Side-chain changes in a minibinder against Ribonuclease VapC

The target was Ribonuclease VapC from Halobacteria, with the sequence: MKILDSSYCADFLRGRDAAREFRLTNRDEGLVLTSVGFYELYHGAVREGRDPVLVDDDLPWVEHLEFDRRHALEGARIRRELEADGRRLQHPDMMIAGAARSLDVPVVTADRGFEHVDGLTVENYRERD

The starting minibinder had the sequence: QKKKYSREEQIEILAEVAEEYYKKKGSFPPKDERGLVNFLLFAEQYLPKRGKDSRDVLGYGISVSELYKLAEEAIELAEKRRQ

Predicted starting complex, target first:
Amino acid sequence: MKILDSSYCADFLRGRDAAREFRLTNRDEGLVLTSVGFYELYHGAVREGRDPVLVDDDLPWVEHLEFDRRHALEGARIRRELEADGRRLQHPDMMIAGAARSLDVPVVTADRGFEHVDGLTVENYRERD
Amino acid sequence: QKKKYSREEQIEILAEVAEEYYKKKGSFPPKDERGLVNFLLFAEQYLPKRGKDSRDVLGYGISVSELYKLAEEAIELAEKRRQ
Repeated sequence: MKILDSSYCADFLRGRDAAREFRLTNRDEGLVLTSVGFYELYHGAVREGRDPVLVDDDLPWVEHLEFDRRHALEGARIRRELEADGRRLQHPDMMIAGAARSLDVPVVTADRGFEHVDGLTVENYRERD
Repeated sequence: QKKKYSREEQIEILAEVAEEYYKKKGSFPPKDERGLVNFLLFAEQYLPKRGKDSRDVLGYGISVSELYKLAEEAIELAEKRRQ
């Protein structure tokens, strides 16, 4: 299982080559998006004047991961750790990292800010290796 | 773990998908890398609608490089049959 960030899903929907190649390479993998990631995609659709429910139709291969209190607690710990190191992530990204670290699964992202999170495996779909 | 389809059967199945792609898009998939990736993603979504597990055709240790070769051969086969 790998947790997608919402920007990966946006790149995939826009037809970005790296995102589509990553999908094909990981075709046998469970690819999940948290409730937080879905919120970000729905918000993006609403801002563009699109029906947000169509996001689900465009990503039928993405499984929903419920964002729970354990994920929230881990995200809060990550925020404290990053602040202690003088590092930043946006709140949704810290929540997504919290879910991933809580489950001990990779985050799929091109945002190198995730690399500052100790104990988190990051898979950057825009990088080879 | 047992391979369900031979290479020839995979090409045949994917050629049927290429014909469906043509019906929906008005042209066969381009055979450059982008076109082959988009075709293979189309196949992944289409095959379950025909009662096939897409992993039996596209998965189980097949490299992306070999998938491109299978896809290209399948598109060529479908193109020949349409002529």

All structures and binding outcomes described here were predicted by computation, and none was measured in an experiment.

When binder Glu33 was changed to Lys and Val37 to Thr, the prediction was for much tighter binding. The starting design had no reliable placement on the target, whereas this variant docked through its second helix. Lys33 lay against target Glu21 and formed a salt bridge with it, while Thr37 rested on target Arg20 and Glu21. Replacing a like charge with an opposite one may have helped, but the two changes could not be credited separately. The variant became the incumbent, the best design so far and the basis for further changes.

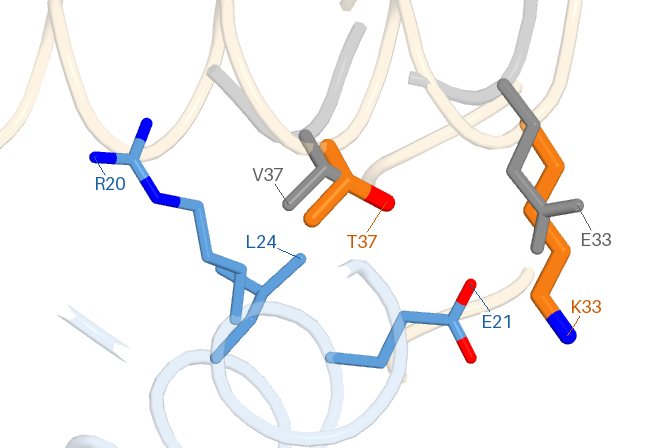
Binder Val37 to Thr and Glu33 to Lys beside target Arg20, Glu21 and Leu24, with old side chains gray, new ones orange and target residues blue. Dashes in these pictures mark polar contacts in a single prediction; the text follows the consensus of the predictions, so the two can differ.

Changing binder Arg34 to His, Thr37 to Tyr and Leu58 to Ser was worth a look, because it severely impaired predicted binding. In the incumbent, Arg34 formed a salt bridge with target Asp17, and the Leu58 backbone hydrogen-bonded to target Arg27. The variant could not be placed with confidence. Tyrosine may have been too bulky for the space threonine occupied, although the other changes could have contributed.

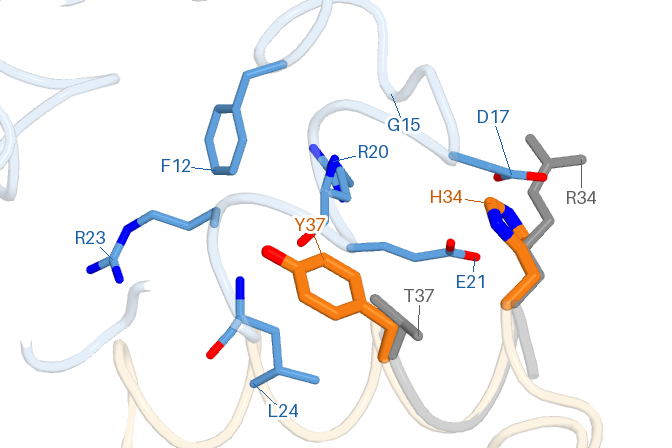
Binder Thr37 to Tyr and Arg34 to His, laid onto the earlier pose near target Asp17, Arg20, Glu21 and Leu24.

The computed estimate was that changing binder Pro48 to His left binding essentially unchanged. Proline had made no lasting contact, whereas histidine leaned on target Pro60. Binder Leu41 also reached target Phe12, and binder Gln45 hydrogen-bonded to the backbone of target Asp57. These gains were perhaps offset by lost packing against target Glu21 and Thr25 and a lost salt bridge between binder Arg55 and target Asp28. The incumbent stayed.

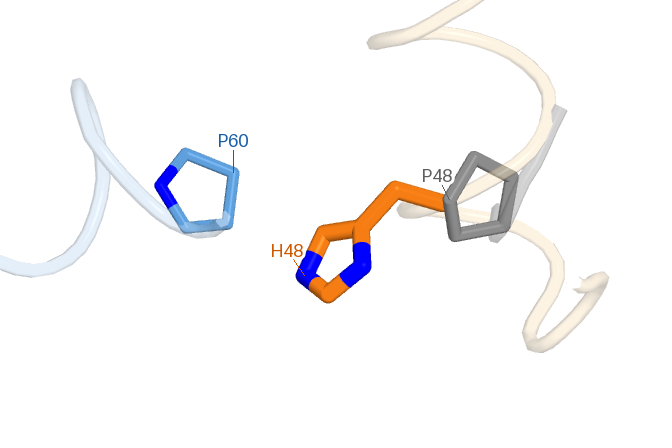
Binder Pro48 to His beside target Pro60, with the old binder laid onto the new pose.

After Leu41 was changed to Gln, Leu58 to Glu and Tyr68 to Met, the binder was predicted to hold the target far more loosely than the incumbent did. Leu41 had nestled among target Arg20, Arg23 and Leu24, and Tyr68 had also covered Leu24. No dependable binding arrangement remained. A polar amide plausibly suited this patch of leucine and arginine stems poorly, but that change was not tested alone.

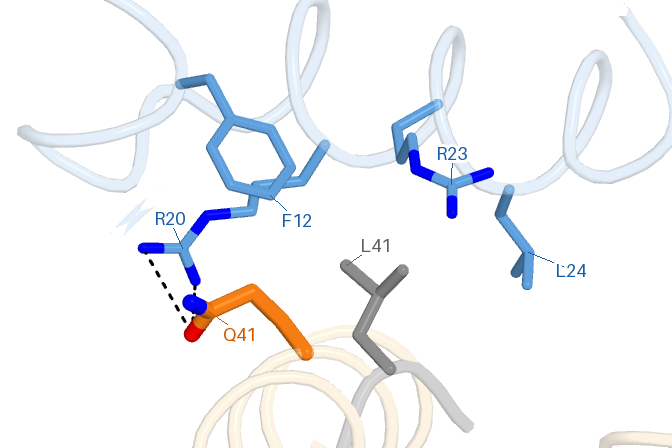
Binder Leu41 to Gln among target Phe12, Arg20, Arg23 and Leu24.

When binder Pro48 to His was introduced with Tyr60 to Pro, predicted binding held steady. His48 again met target Pro60, with much the same gains and losses elsewhere as before. Binder position 60 only grazed target Asp28 as either tyrosine or proline, which suggested that the aromatic ring contributed little. The variant was not adopted.

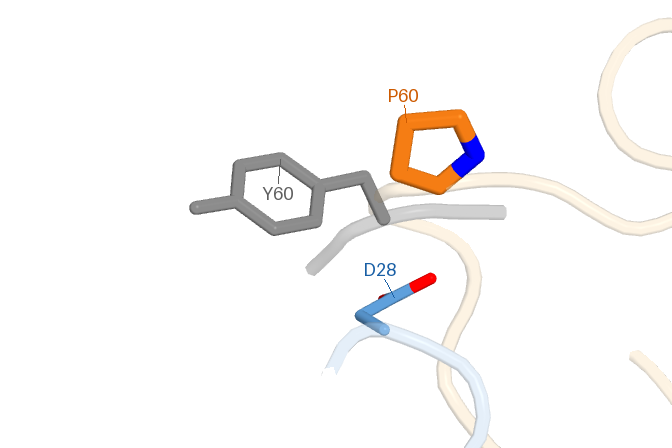
Binder Tyr60 to Pro beside target Asp28.

The pairing of binder Lys33 to Arg with Leu67 to Tyr merited attention, because it impaired modelled binding. Arg33 kept the salt bridge to target Glu21 but lost the packing that lysine had provided. Tyr67 touched target Leu24 as well as Arg27, yet the backbone hydrogen bond from binder Leu58 to that arginine disappeared. The larger ring may have disturbed the neighbouring binder loop, though either change could have caused the decline.

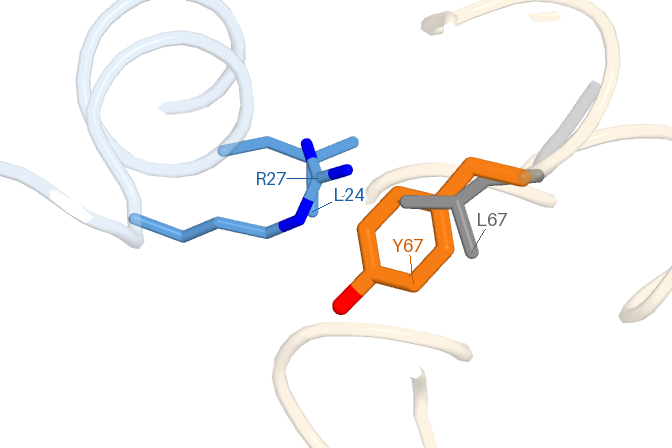
Binder Leu67 to Tyr beside target Leu24 and Arg27.

The expectation from modelling was that binder Thr37 to Val, Leu58 to Gln and Tyr60 to Pro together left binding about the same. Val37 stayed against target Arg20 and exchanged Glu21 for Leu24, a natural partner for a nonpolar side chain. Gln58 preserved the hydrogen bond to target Arg27, as a bond made by the backbone could. Binder Arg55 and Tyr68 lost their respective contacts with target Asp28 and Leu24 at no evident net cost, and the incumbent was retained.

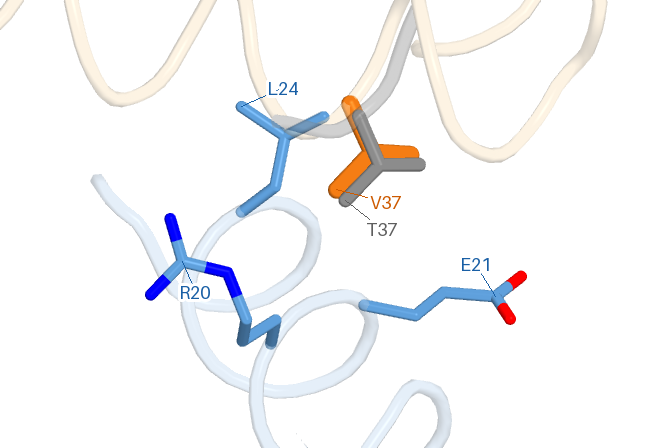
Binder Thr37 to Val beside target Arg20, Glu21 and Leu24.

After Lys33 was changed to His and Glu44 to Val, the binder's predicted hold was looser than the incumbent's. Histidine, shorter than lysine and mostly uncharged, offered target Glu21 a hydrogen bond in place of a salt bridge. Glu44 had paired with the positive charge of target Arg23, whereas valine merely brushed target Arg27. Poorer charge complementarity was a likely cause, with the share of each change unresolved.

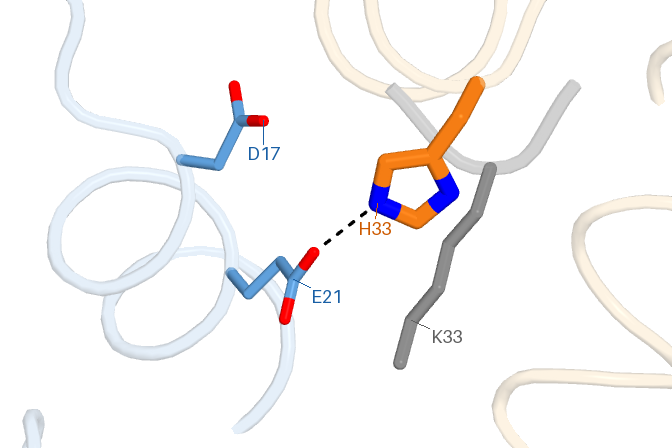
Binder Lys33 to His near target Asp17 and Glu21.

Introducing binder Glu44 to Gln and Leu58 to Asp gave much looser binding in the prediction. Glu44 had been paired with target Arg23 and the Leu58 backbone with target Arg27, but the variant found no convincing position on the target. Glutamine retained the shape of glutamate without its charge, so loss of the salt bridge was one possible cause. Another was that the short, charged aspartate unsettled the binder loop.

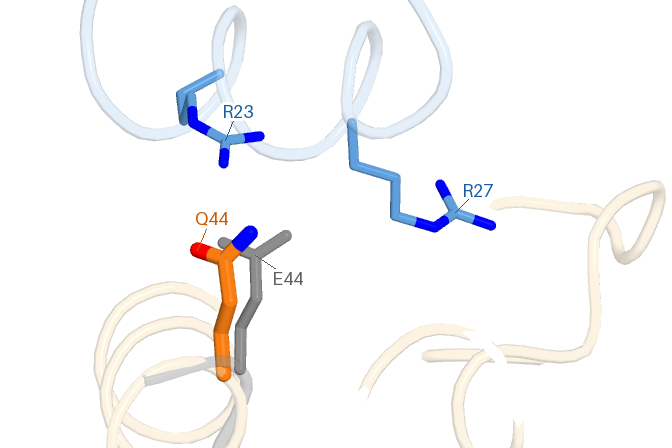
Binder Glu44 to Gln, laid onto the earlier pose beside target Arg23 and Arg27.

Binder Arg34 to His alone was worth examining, because it did not appreciably move predicted binding. Histidine still lay against target Asp17, with a hydrogen bond replacing the salt bridge, while binder Arg55 lost its pairing with target Asp28. A polar partner apparently sufficed here, so the earlier large loss involving His34 probably depended on Tyr37, Ser58 or both. The incumbent remained in place.

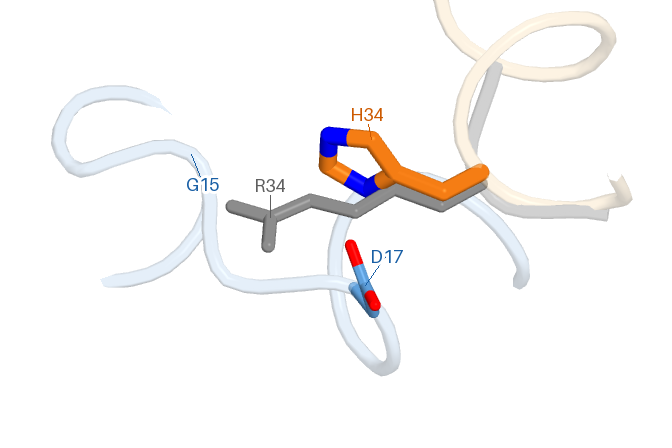
Binder Arg34 to His beside target Gly15 and Asp17.

The computed estimate was that binder Pro48 to His, Gly59 to Glu and Tyr60 to Pro together strengthened binding. Gly59 had only skimmed target Arg27 and Asp28, whereas Glu59 hydrogen-bonded to Arg27 through its backbone. His48 settled on target Pro60, with the accompanying contacts to target Phe12 and Asp57 seen before, and the binder's own Pro60 stayed peripheral. Since the other two changes had been neutral as a pair, Glu59 appeared to make the difference in this setting, perhaps because replacing a flexible glycine steadied the loop. All three changes passed into the new incumbent.

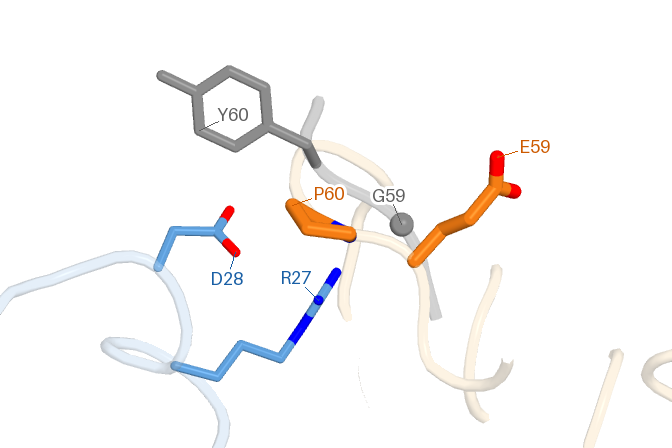
Binder Gly59 to Glu and Tyr60 to Pro beside target Arg27 and Asp28.

After Lys33 was returned to Glu, the binder was predicted to hold on about as tightly as the incumbent. The salt bridge to target Glu21 vanished, and glutamate found no persistent partner. That bridge thus seemed dispensable in this background, which cautioned against attributing the first improvement simply to charge reversal. Lys33 was kept.

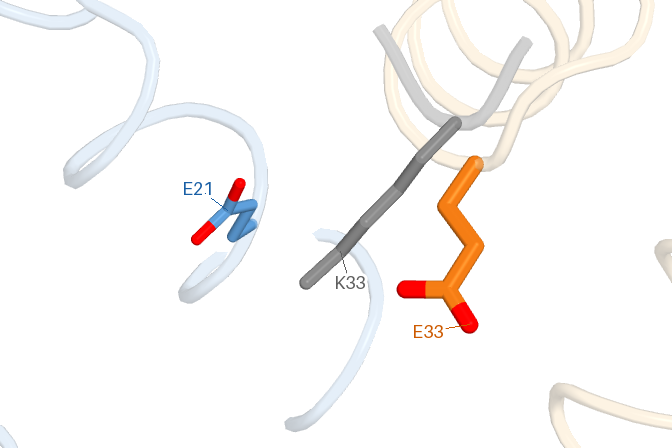
Binder Lys33 to Glu beside target Glu21.

When binder Glu44 to Arg, Ile62 to Leu and Tyr68 to Leu were introduced, modelled binding became far looser. In the incumbent these positions supplied, respectively, the salt bridge to target Arg23, a backbone hydrogen bond to target Arg27 and packing against target Leu24. The variant had no trustworthy docked structure. Repulsion between the new arginine and target Arg23 was a reasonable inference, although the other changes could not be excluded.

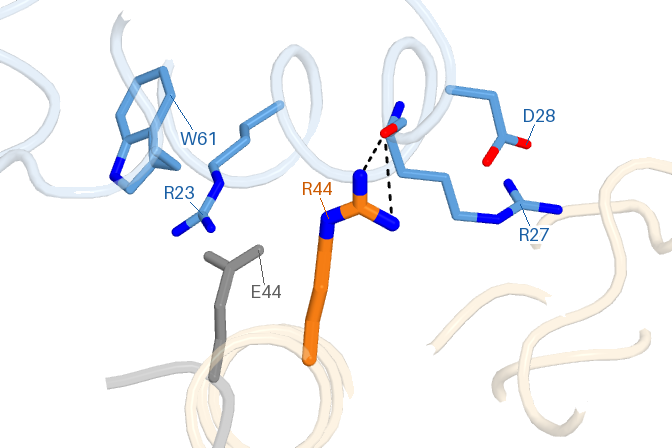
Binder Glu44 to Arg near target Arg23, Arg27, Asp28 and Trp61.

Changing binder Tyr5 to Leu and Ser54 to Pro deserved a look, because it improved predicted binding. Both positions lay in loops, and neither engaged the target consistently before or after, so the contacts did not explain the result. Proline might have stiffened the loop leading to binder residues 58 to 62, but this was conjecture. Both changes were carried forward.

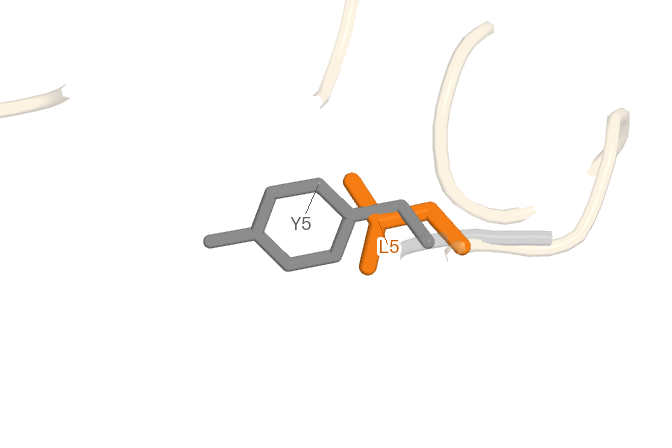
Binder Tyr5 to Leu, with no target residue close enough to be drawn.

The expectation from modelling was that binder Glu9 to Gln left binding much as it was. This residue sat in the first helix and had no sustained contact with the target in either form, so its charge probably mattered little to the interface. The change was not kept.

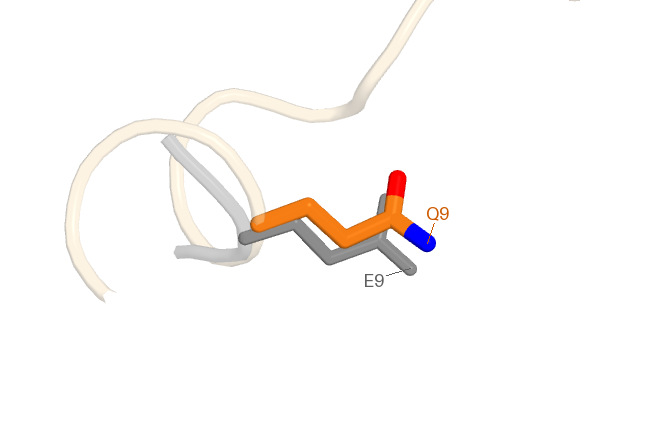
Binder Glu9 to Gln, with no target residue near enough to appear.

After Gln45 was changed to Leu, the binder was predicted to grip the target more tightly than the incumbent did. Glutamine, in the second helix, had touched target Pro60 and hydrogen-bonded to the backbone of target Asp57. Leucine gave up that bond but stayed on the proline, and binder Lys49 gained a salt bridge to target Asp58. A nonpolar partner for the proline ring, together with the new charge pair, apparently outweighed the lost bond. The variant became the incumbent.

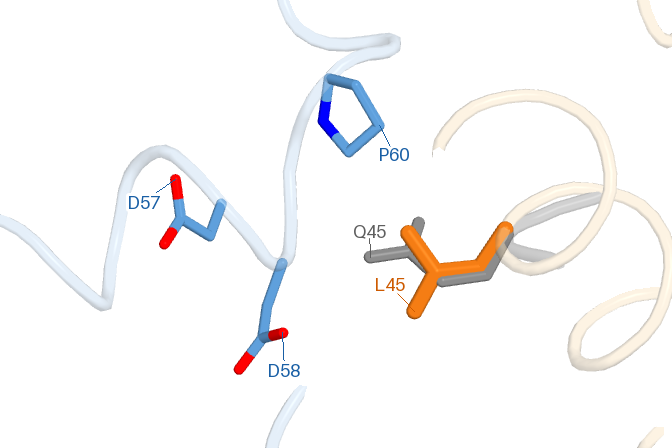
Binder Gln45 to Leu beside target Asp57, Asp58 and Pro60.

This design was the best overall, with a confidently modelled interface and far better predicted binding than the start. It carried Tyr5 to Leu, Glu33 to Lys, Val37 to Thr, Gln45 to Leu, Pro48 to His, Ser54 to Pro, Gly59 to Glu and Tyr60 to Pro, giving the sequence: QKKKLSREEQIEILAEVAEEYYKKKGSFPPKDKRGLTNFLLFAELYLHKRGKDPRDVLEPGISVSELYKLAEEAIELAEKRRQ

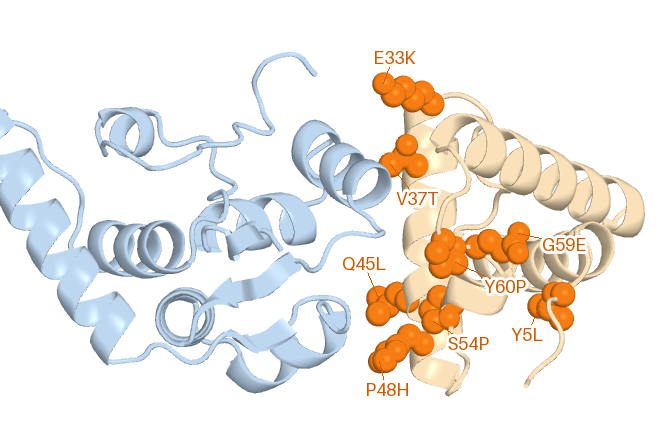
The whole final complex, with the target pale blue, the binder pale orange and side chains that differ from the start shown as orange spheres.

The predictions favored a binder helix with a nonpolar centre and polar flanks. Binder Leu41 sat among target Phe12, Arg20, Arg23 and Leu24, while binder Leu40, Val64 and a small residue at 37, threonine or valine, also covered that target leucine. Alongside, binder Glu44 complemented target Arg23, and binder Asn38 hydrogen-bonded to target Arg20. Further along, the favored arrangement placed binder Leu45 and His48 on target Pro60, and binder Lys49 against target Asp58. The positive charges at binder positions 33 and 34, facing target Glu21 and Asp17, were individually replaceable.

The predictions also favored a binder loop that presented the backbone of residues 58, 59 and 62 to target Arg27 and that of Gly61 to target Asp28, with glutamate preferred over glycine at 59. They disfavored binders that removed or reversed the charge at 44, made 41 polar, put tyrosine at 37 or 67, replaced Ile62 or Tyr68, or placed serine or an acidic residue at 58. Each of those warnings came from changes made in combination, so none was established for a single residue.